# Reshaping a nanobody against a DUF1993 protein

Our target was a DUF1993 domain-containing protein from Alphaproteobacteria, possibly just one domain of it. The site combined helices, strands and loops, with hydrophobic side chains among charged ones.

Target sequence: MTFTNMLGTLDHLVSKAIDARMTDDVLVEKLTDDMFPLELQFRVALNQVLLALNQVGGKSVPLEETPYRSLAEIRQRISVVRAHVDHAEPIEWADAEATVDLKLPNGVRFLMSSEEDIRDWIMPNFYFHVTMAYALLRNAGLAIGKMDFIPHMDRHKVPPAK

Starting nanobody: QVKLEESGGGLVQAGGSLRLSCAASGSTISDYLVGWFRQAPGKEREFVADIYPSDDATYYADSVKGRFTIYRDNYKNTVYLQMNSLKPEDTAVYYCNAIDVLFDIGYWGQGTQVTVSS

Backbone model:
Amino acid sequence: MTFTNMLGTLDHLVSKAIDARMTDDVLVEKLTDDMFPLELQFRVALNQVLLALNQVGGKSVPLEETPYRSLAEIRQRISVVRAHVDHAEPIEWADAEATVDLKLPNGVRFLMSSEEDIRDWIMPNFYFHVTMAYALLRNAGLAIGKMDFIPHMDRHKVPPAK
Amino acid sequence: QVKLEESGGGLVQAGGSLRLSCAASGSTISDYLVGWFRQAPGKEREFVADIYPSDDATYYADSVKGRFTIYRDNYKNTVYLQMNSLKPEDTAVYYCNAIDVLFDIGYWGQGTQVTVSS
């Protein structure tokens, strides 16, 4: 499952912000007035993982509904979600063709297979909000680049030749 | 279908008060990040205030801090903007915006005119 990579990216970005001693004031930053602040960009991204656990992972875990007030809190909540993912990993996941019924608050409804839900909704929505969080952090002065968006690629790195 | 209906606008003298209402139908307003924005003639739309779902955290533009209060009544499915100590520069069309915090799907009301005369 790719959820470990998704959580690793969230944890890496927030950890870089903490290590750079960014203040929690960054959490109210928005790209535009009618877009989500940084806090909510993190929280909605994290909720895509929880949504996937509930839709295809056989869990019934609550979504993150309370605004985060500190960078340290965000890192703590990521750890909580990681615990849910770890408990799901030995559990048999839903059949790739099992139906997912996604109903939006506006009445729009999607019927998808479990594979389509992950591929077409969960992953694109996760990375949309992580990209927004990345952009807001970098705009606020955090020294991050593309590899901070895909930190899991480090495990595929070929060591230098002798 | 989610709909937002603003009301409570009108003509008021400087120093007066108005309360704007944003009533939601077709969904539960407490699931949304709800904001008020305003647009004066010839100007860009600007943020006024917003209120978060769950813990009701609120944020205000500097120009309205201390004069305006945003709050939610979940029983009436409505978000209010109490506007006190109104100034002529508060004259604008006021818009309600609601964004679903899980799926980032947003809605705008059609606006209500506020006119503050000296």
């Amino acid at each position: 499952m790719t959820f470990t990579n998704m959580l690793g990216t969230l944890d890496h970005l927030v950890s870089k912000a903490i290590d750079a001693r960014m203040t929690d004031d960054v959490l109210v930053e928005k790209l535009t007035d009618d877009m989500f602040p940084l806090e909510l960009q993190f929280r909605v991204a994290l909720n895509q993982v929880l949504l996937a656990l509930n839709q295809v992972g056989g869990k019934s875990v609550p979504l993150e509904e309370t605004p985060y007030r500190s960078l340290a809190e965000i890192r703590q909540r990521i750890s909580v979600v990681r615990a849910h993912v770890d408990h799901a990993e030995p559990i048999e996941w839903a059949d790739a063709e099992a139906t997912v019924d996604l109903k939006l608050p506006n009445g729009v409804r999607f019927l998808m297979s479990s594979e389509e839900d992950i591929r077409d909704w969960i992953m694109p929505n996760f990375y949309f909000h992580v990209t927004m969080a990345y952009a807001l952090l970098r705009n606020a002065g955090l020294a991050i680049g593309k590899m901070d968006f895909i930190p899991h690629m480090d495990r595929h790195k070929v060591p230098p030749a002798k | 279908q989610v709909k937002l209906e603003e009301s409570g606008g009108g003509l008021v003298q400087a120093g007066g008060s108005l309360r704007l209402s944003c009533a939601a139908s077709g969904s539960t307003i407490s699931d949304y990040l709800v904001g008020w924005f305003r647009q004066a003639p010839g100007k860009e739309r600007e943020f006024v205030a917003d209120i978060y779902p769950s813990d009701d955290a609120t944020y205000y533009a500097d120009s309205v801090k201390g004069r305006f209060t945003i709050y939610r009544d979940n029983y009436k499915n409505t978000v209010y903007l109490q506007m006190n100590s109104l100034k002529p520069e508060d004259t604008a069309v006021y818009y309600c915006n609601a964004i679903d915090v899980l799926f980032d799907i947003g809605y705008w009301g059609q606006g209500t005119q506020v006119t503050v005369s000296s």

Every structure and outcome here was computed for the binding interface, and none was measured. Numbering runs sequentially along each chain, without an antibody scheme. All swaps were in the nanobody.

## 1. Y32R/Y59W

We began with Tyr32 in CDR1, which grazed target Pro105, and Tyr59 in CDR2, which rested on target Val28. My read on Y32R/Y59W was a probable loss in predicted affinity. No reliable pose emerged, and neither swap could be singled out.

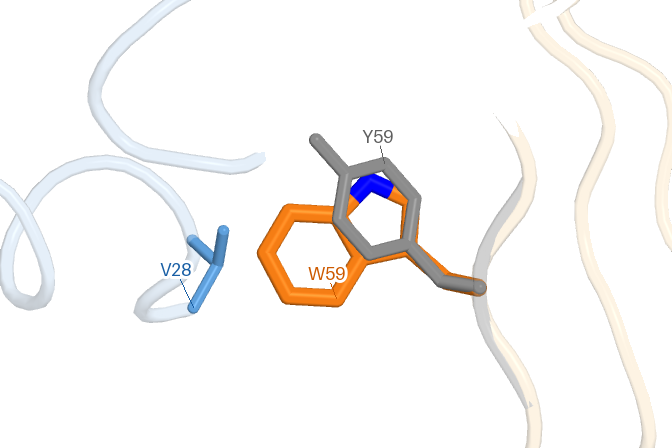
Y59W is overlaid on the earlier pose near target Val28, with the old side chain gray, the new one orange and the target blue. Only one of the repeated predictions is pictured each time, with dashes for its possible hydrogen bonds; some don't hold up in repeat predictions, and the text doesn't count them.

## 2. Y59N

Next, Tyr59 alone became asparagine, replacing the ring against target Val28. The Y59N variant looked like a worse predicted binder than the current lead. Its placement was uncertain, but a small polar amide would plausibly cover valine less well.

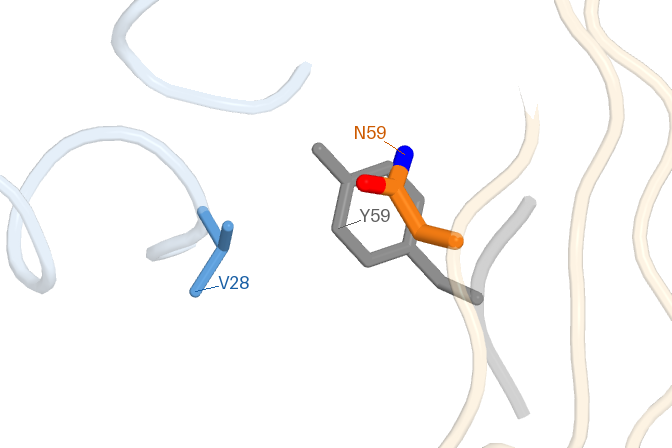
Y59N is shown beside target Val28.

## 3. G26N

Gly26, in CDR1, had no consistent contact with the target. When G26N was evaluated, it hurt predicted binding and left no dependable pose. Contacts did not explain this; perhaps the loop needed glycine's backbone freedom.

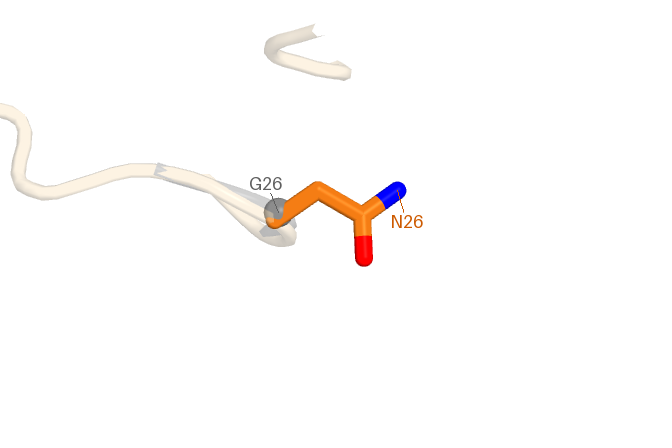
G26N is overlaid on the earlier pose, with no target residue near enough to draw.

## 4. D104N

In CDR3, Asp104 lay against target Phe36 and His129. For this nanobody, D104N hindered modelled binding, and the complex was poorly defined. Asparagine keeps roughly the same shape without the charge, so the carboxylate may have mattered near the histidine.

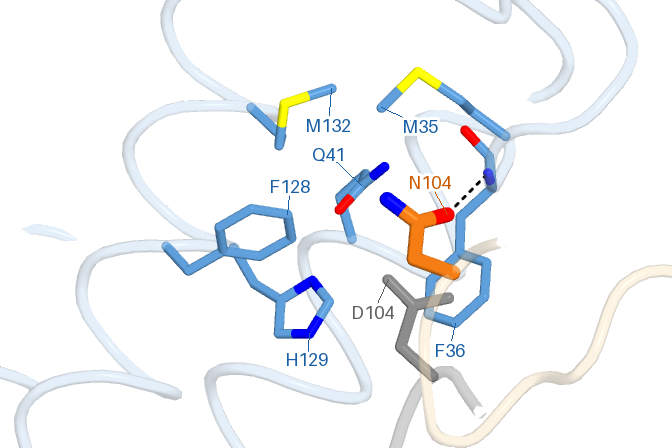
D104N is shown among target residues including Phe36, Phe128 and His129.

## 5. V101P

Val101, also in CDR3, touched target Leu40. I read V101P as a likely drop in computed affinity. There was no trustworthy pose to inspect, though proline restricts the backbone and may have distorted the loop.

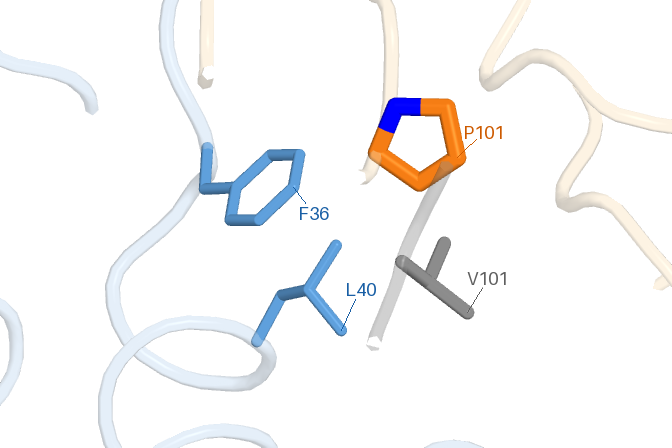
V101P is shown with target Phe36 and Leu40.

## 6. D31K/D100Y

Asp31 in CDR1 had no regular partner, while Asp100 in CDR3 sat against target Pro105. The D31K/D100Y variant was predicted to bind better, and it became the current lead.

Lys31 formed a salt bridge with target Glu65, and Tyr100 stayed on Pro105. Nanobody Tyr52 picked up target Pro37, although Tyr59 left target Val28. Pairing opposite charges and setting a ring against proline both made chemical sense, but their contributions were not separated.

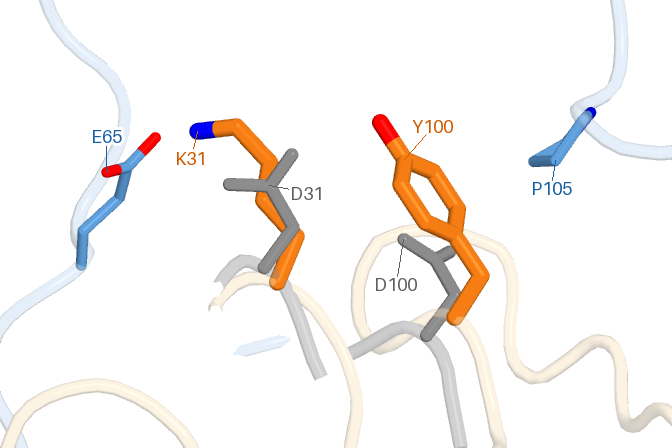
D31K/D100Y is shown with target Glu65 and Pro105.

## 7. L102D/F103S

In CDR3, Leu102 touched target Leu63 and made a backbone hydrogen bond to target Gln48. Its neighbour Phe103 nestled against the target's Leu102, Leu104 and Trp121. On evaluation, L102D/F103S badly hurt predicted binding. No convincing pose remained, probably because these polar replacements suited the hydrophobic surface poorly.

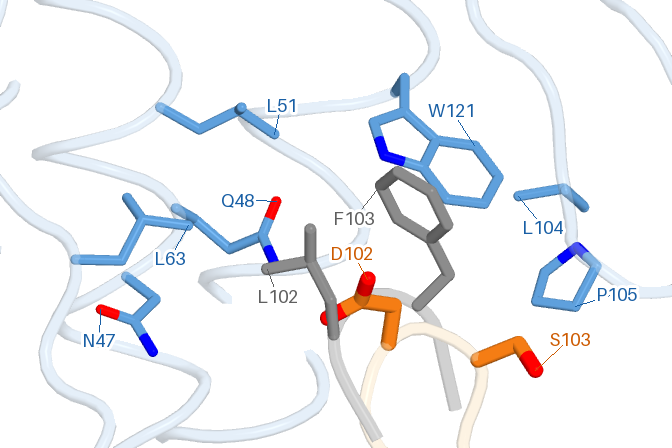
L102D/F103S is shown with target residues including Gln48, Leu63, Leu104 and Trp121.

## 8. V101I

We returned to Val101, now touching target Phe36 and Leu40. For this nanobody, V101I weakened predicted binding. Isoleucine kept both partners, but nanobody Leu102 lost its backbone hydrogen bond to target Gln48. Together with the proline result, this suggested that the loop's fit depended on valine's particular shape.

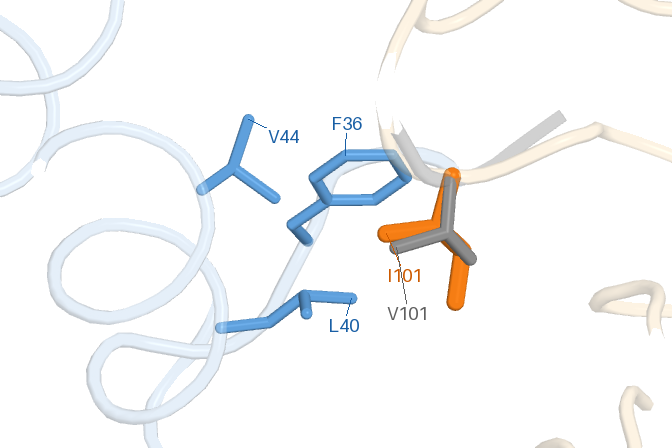
V101I is shown with target Phe36, Leu40 and Val44.

## 9. D50K/Y107M

Asp50 in CDR2 formed a salt bridge with target Lys30. Tyr107 in CDR3 lay on target Pro105 and Asn106, hydrogen-bonding to the latter's backbone. My read on D50K/Y107M was a probable decline in modelled affinity.

Lys50 traded the salt bridge for a hydrogen bond to the backbone of target Asp33. Met107 kept the packing but lost the hydrogen bond. Placing a positive charge near Lys30 may have been costly, though either swap could have contributed.

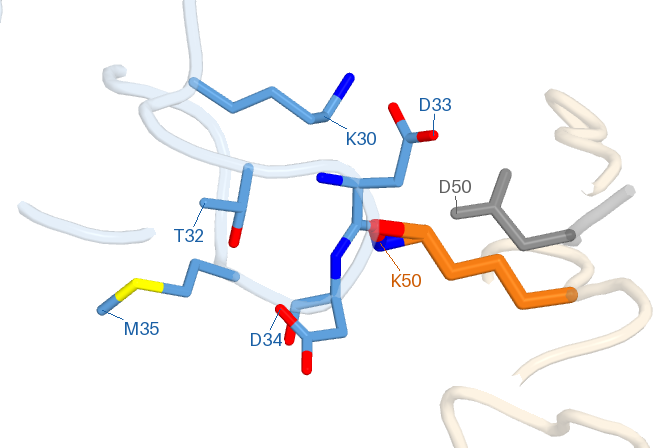
D50K is shown with target residues including Lys30, Asp33 and Asp34.

## 10. A57I

Ala57, in CDR2, made no lasting contact with the target. The A57I variant looked like a stronger predicted binder and became the current lead. Ile57 reached target Pro67, and nanobody Tyr59 gained contact with target Lys30. The added hydrophobic packing probably helped offset losses elsewhere, including nanobody Ser54's hydrogen bond to the backbone of target Glu65.

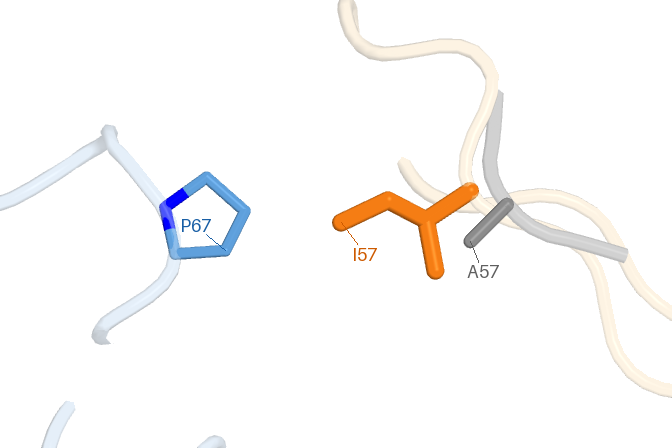
A57I is shown beside target Pro67.

## 11. I99V/I105L

Within CDR3, Ile99 touched target Phe36, and Ile105 touched target Leu104 and Asn106. Evaluating I99V/I105L showed a cost to computed binding. Val99 retained Phe36, while Leu105 kept only Leu104. Shortening one side chain and moving the other's branch may have loosened the fit; neither was tested alone.

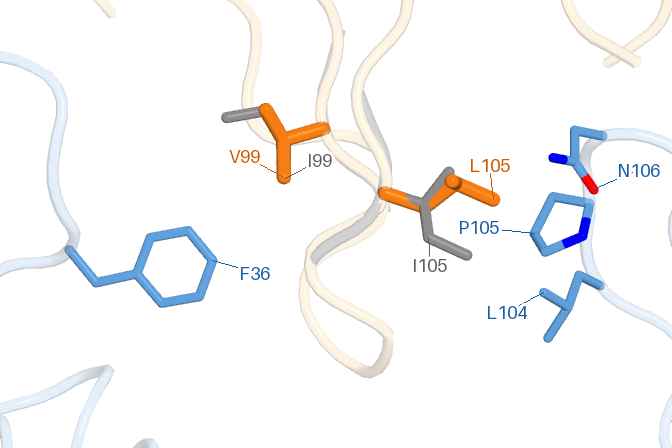
I99V/I105L is shown with target Phe36, Leu104, Pro105 and Asn106.

## 12. D55G

Asp55, in CDR2, leaned on target Pro67. For this nanobody, D55G helped predicted binding, and we carried it forward as the current lead.

Gly55 itself had no steady partner. However, nanobody Asp56 gained a salt bridge with target Arg69, and Lys31 recovered its lapsed bridge with target Glu65. Glycine may have let the loop settle, or removed an unfavorable charge near Glu65.

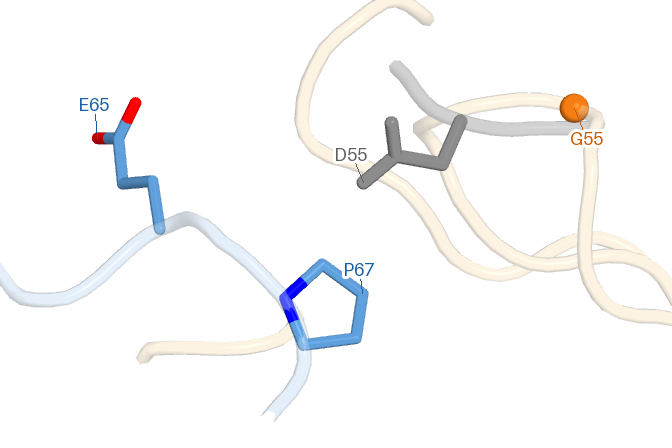
D55G is shown with target Glu65 and Pro67.

## 13. Y59D/F103M

By now, nanobody Tyr59 covered target Val28, Lys30 and Pro37, while Phe103 contacted the target's Leu102, Leu104, Pro105 and Trp121. I read Y59D/F103M as a large loss in predicted affinity.

Asp59 only brushed Lys30, despite their opposite charges, and Met103 retained just Leu104 and Trp121. Losing both aromatic surfaces was the likely cause.

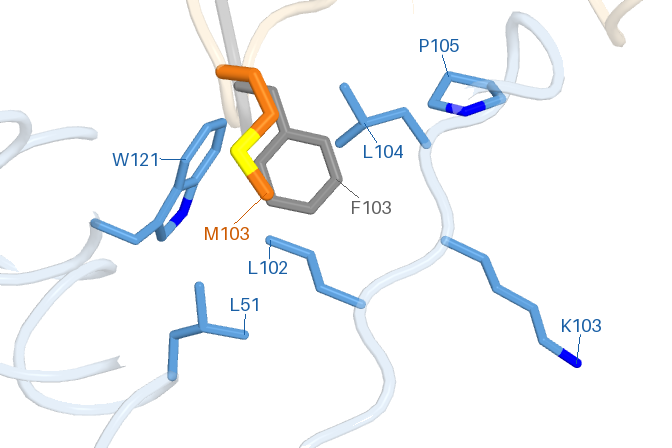
F103M is shown with target residues including Leu102, Leu104, Pro105 and Trp121.

## 14. F103M

Here only Phe103 changed, starting from those same contacts around target Trp121. The F103M variant looked far worse than the current lead in predicted binding.

Met103 held the target's Leu102, Leu104 and Trp121 but lost Pro105, and nanobody Val101 shifted from target Leu40 to Phe36. This swap alone was enough for a large decline. Considering serine too, I inferred that the pocket preferred a broad, rigid ring.

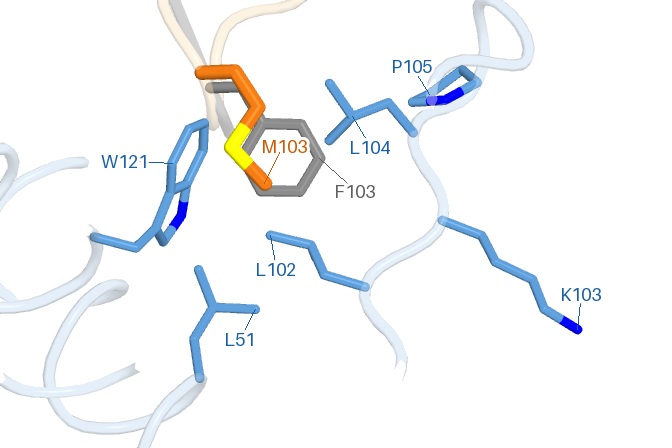
F103M is shown with target residues including Leu51, Leu104, Pro105 and Trp121.

## 15. Y107M

Nanobody Tyr107 rested on target Asn106 and hydrogen-bonded to its backbone. Evaluated alone, Y107M neither helped nor hurt predicted binding appreciably, so the current lead stayed.

Met107 had no persistent target contact, suggesting that the tyrosine's interactions contributed little. That pointed toward D50K as the problem in variant 9, although the background had since changed.

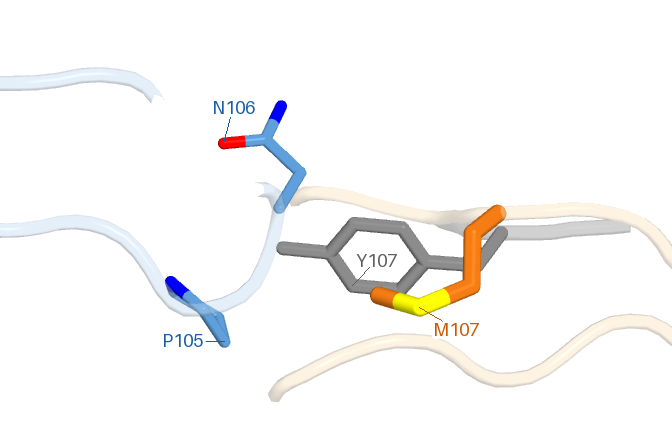
Y107M is shown with target Pro105 and Asn106.

## What the target wanted

The best design carried D31K/D55G/A57I/D100Y. Its predicted binding was far better than at the start, with a confidently modelled interface.

Final nanobody: QVKLEESGGGLVQAGGSLRLSCAASGSTISKYLVGWFRQAPGKEREFVADIYPSGDITYYADSVKGRFTIYRDNYKNTVYLQMNSLKPEDTAVYYCNAIYVLFDIGYWGQGTQVTVSS

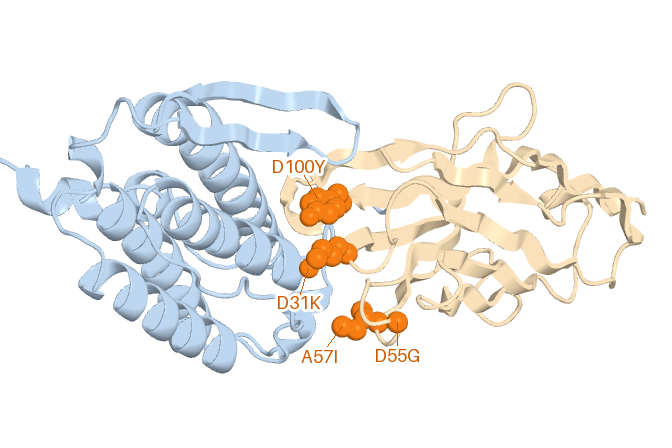
The final complex shows the target in pale blue and the nanobody in pale orange, with changed side chains as orange spheres.

In CDR3, the predictions favored aromatic Phe103 against target Leu104 and Trp121, compact Val101 on target Leu40, and acidic Asp104 beside target Phe36 and His129. Nanobody Ile99, Tyr100, Leu102 and Ile105 added packing, though they were tested only in pairs.

In CDR2, they favored Tyr59 across target Val28, Lys30 and Pro37, hydrophobic Ile57 on target Pro67, and glycine at 55. Complementary charges completed the modelled interface: nanobody Lys31, Asp50 and Asp56 paired with target Glu65, Lys30 and Arg69, respectively.

The predictions argued against giving up the nanobody's rings at 59 or 103, neutralizing Asp104, putting proline or isoleucine at 101, replacing Gly26 with asparagine and, less certainly, reversing the charge at 50. Position 107 tolerated methionine, a reminder that a visible hydrogen bond need not add much predicted affinity.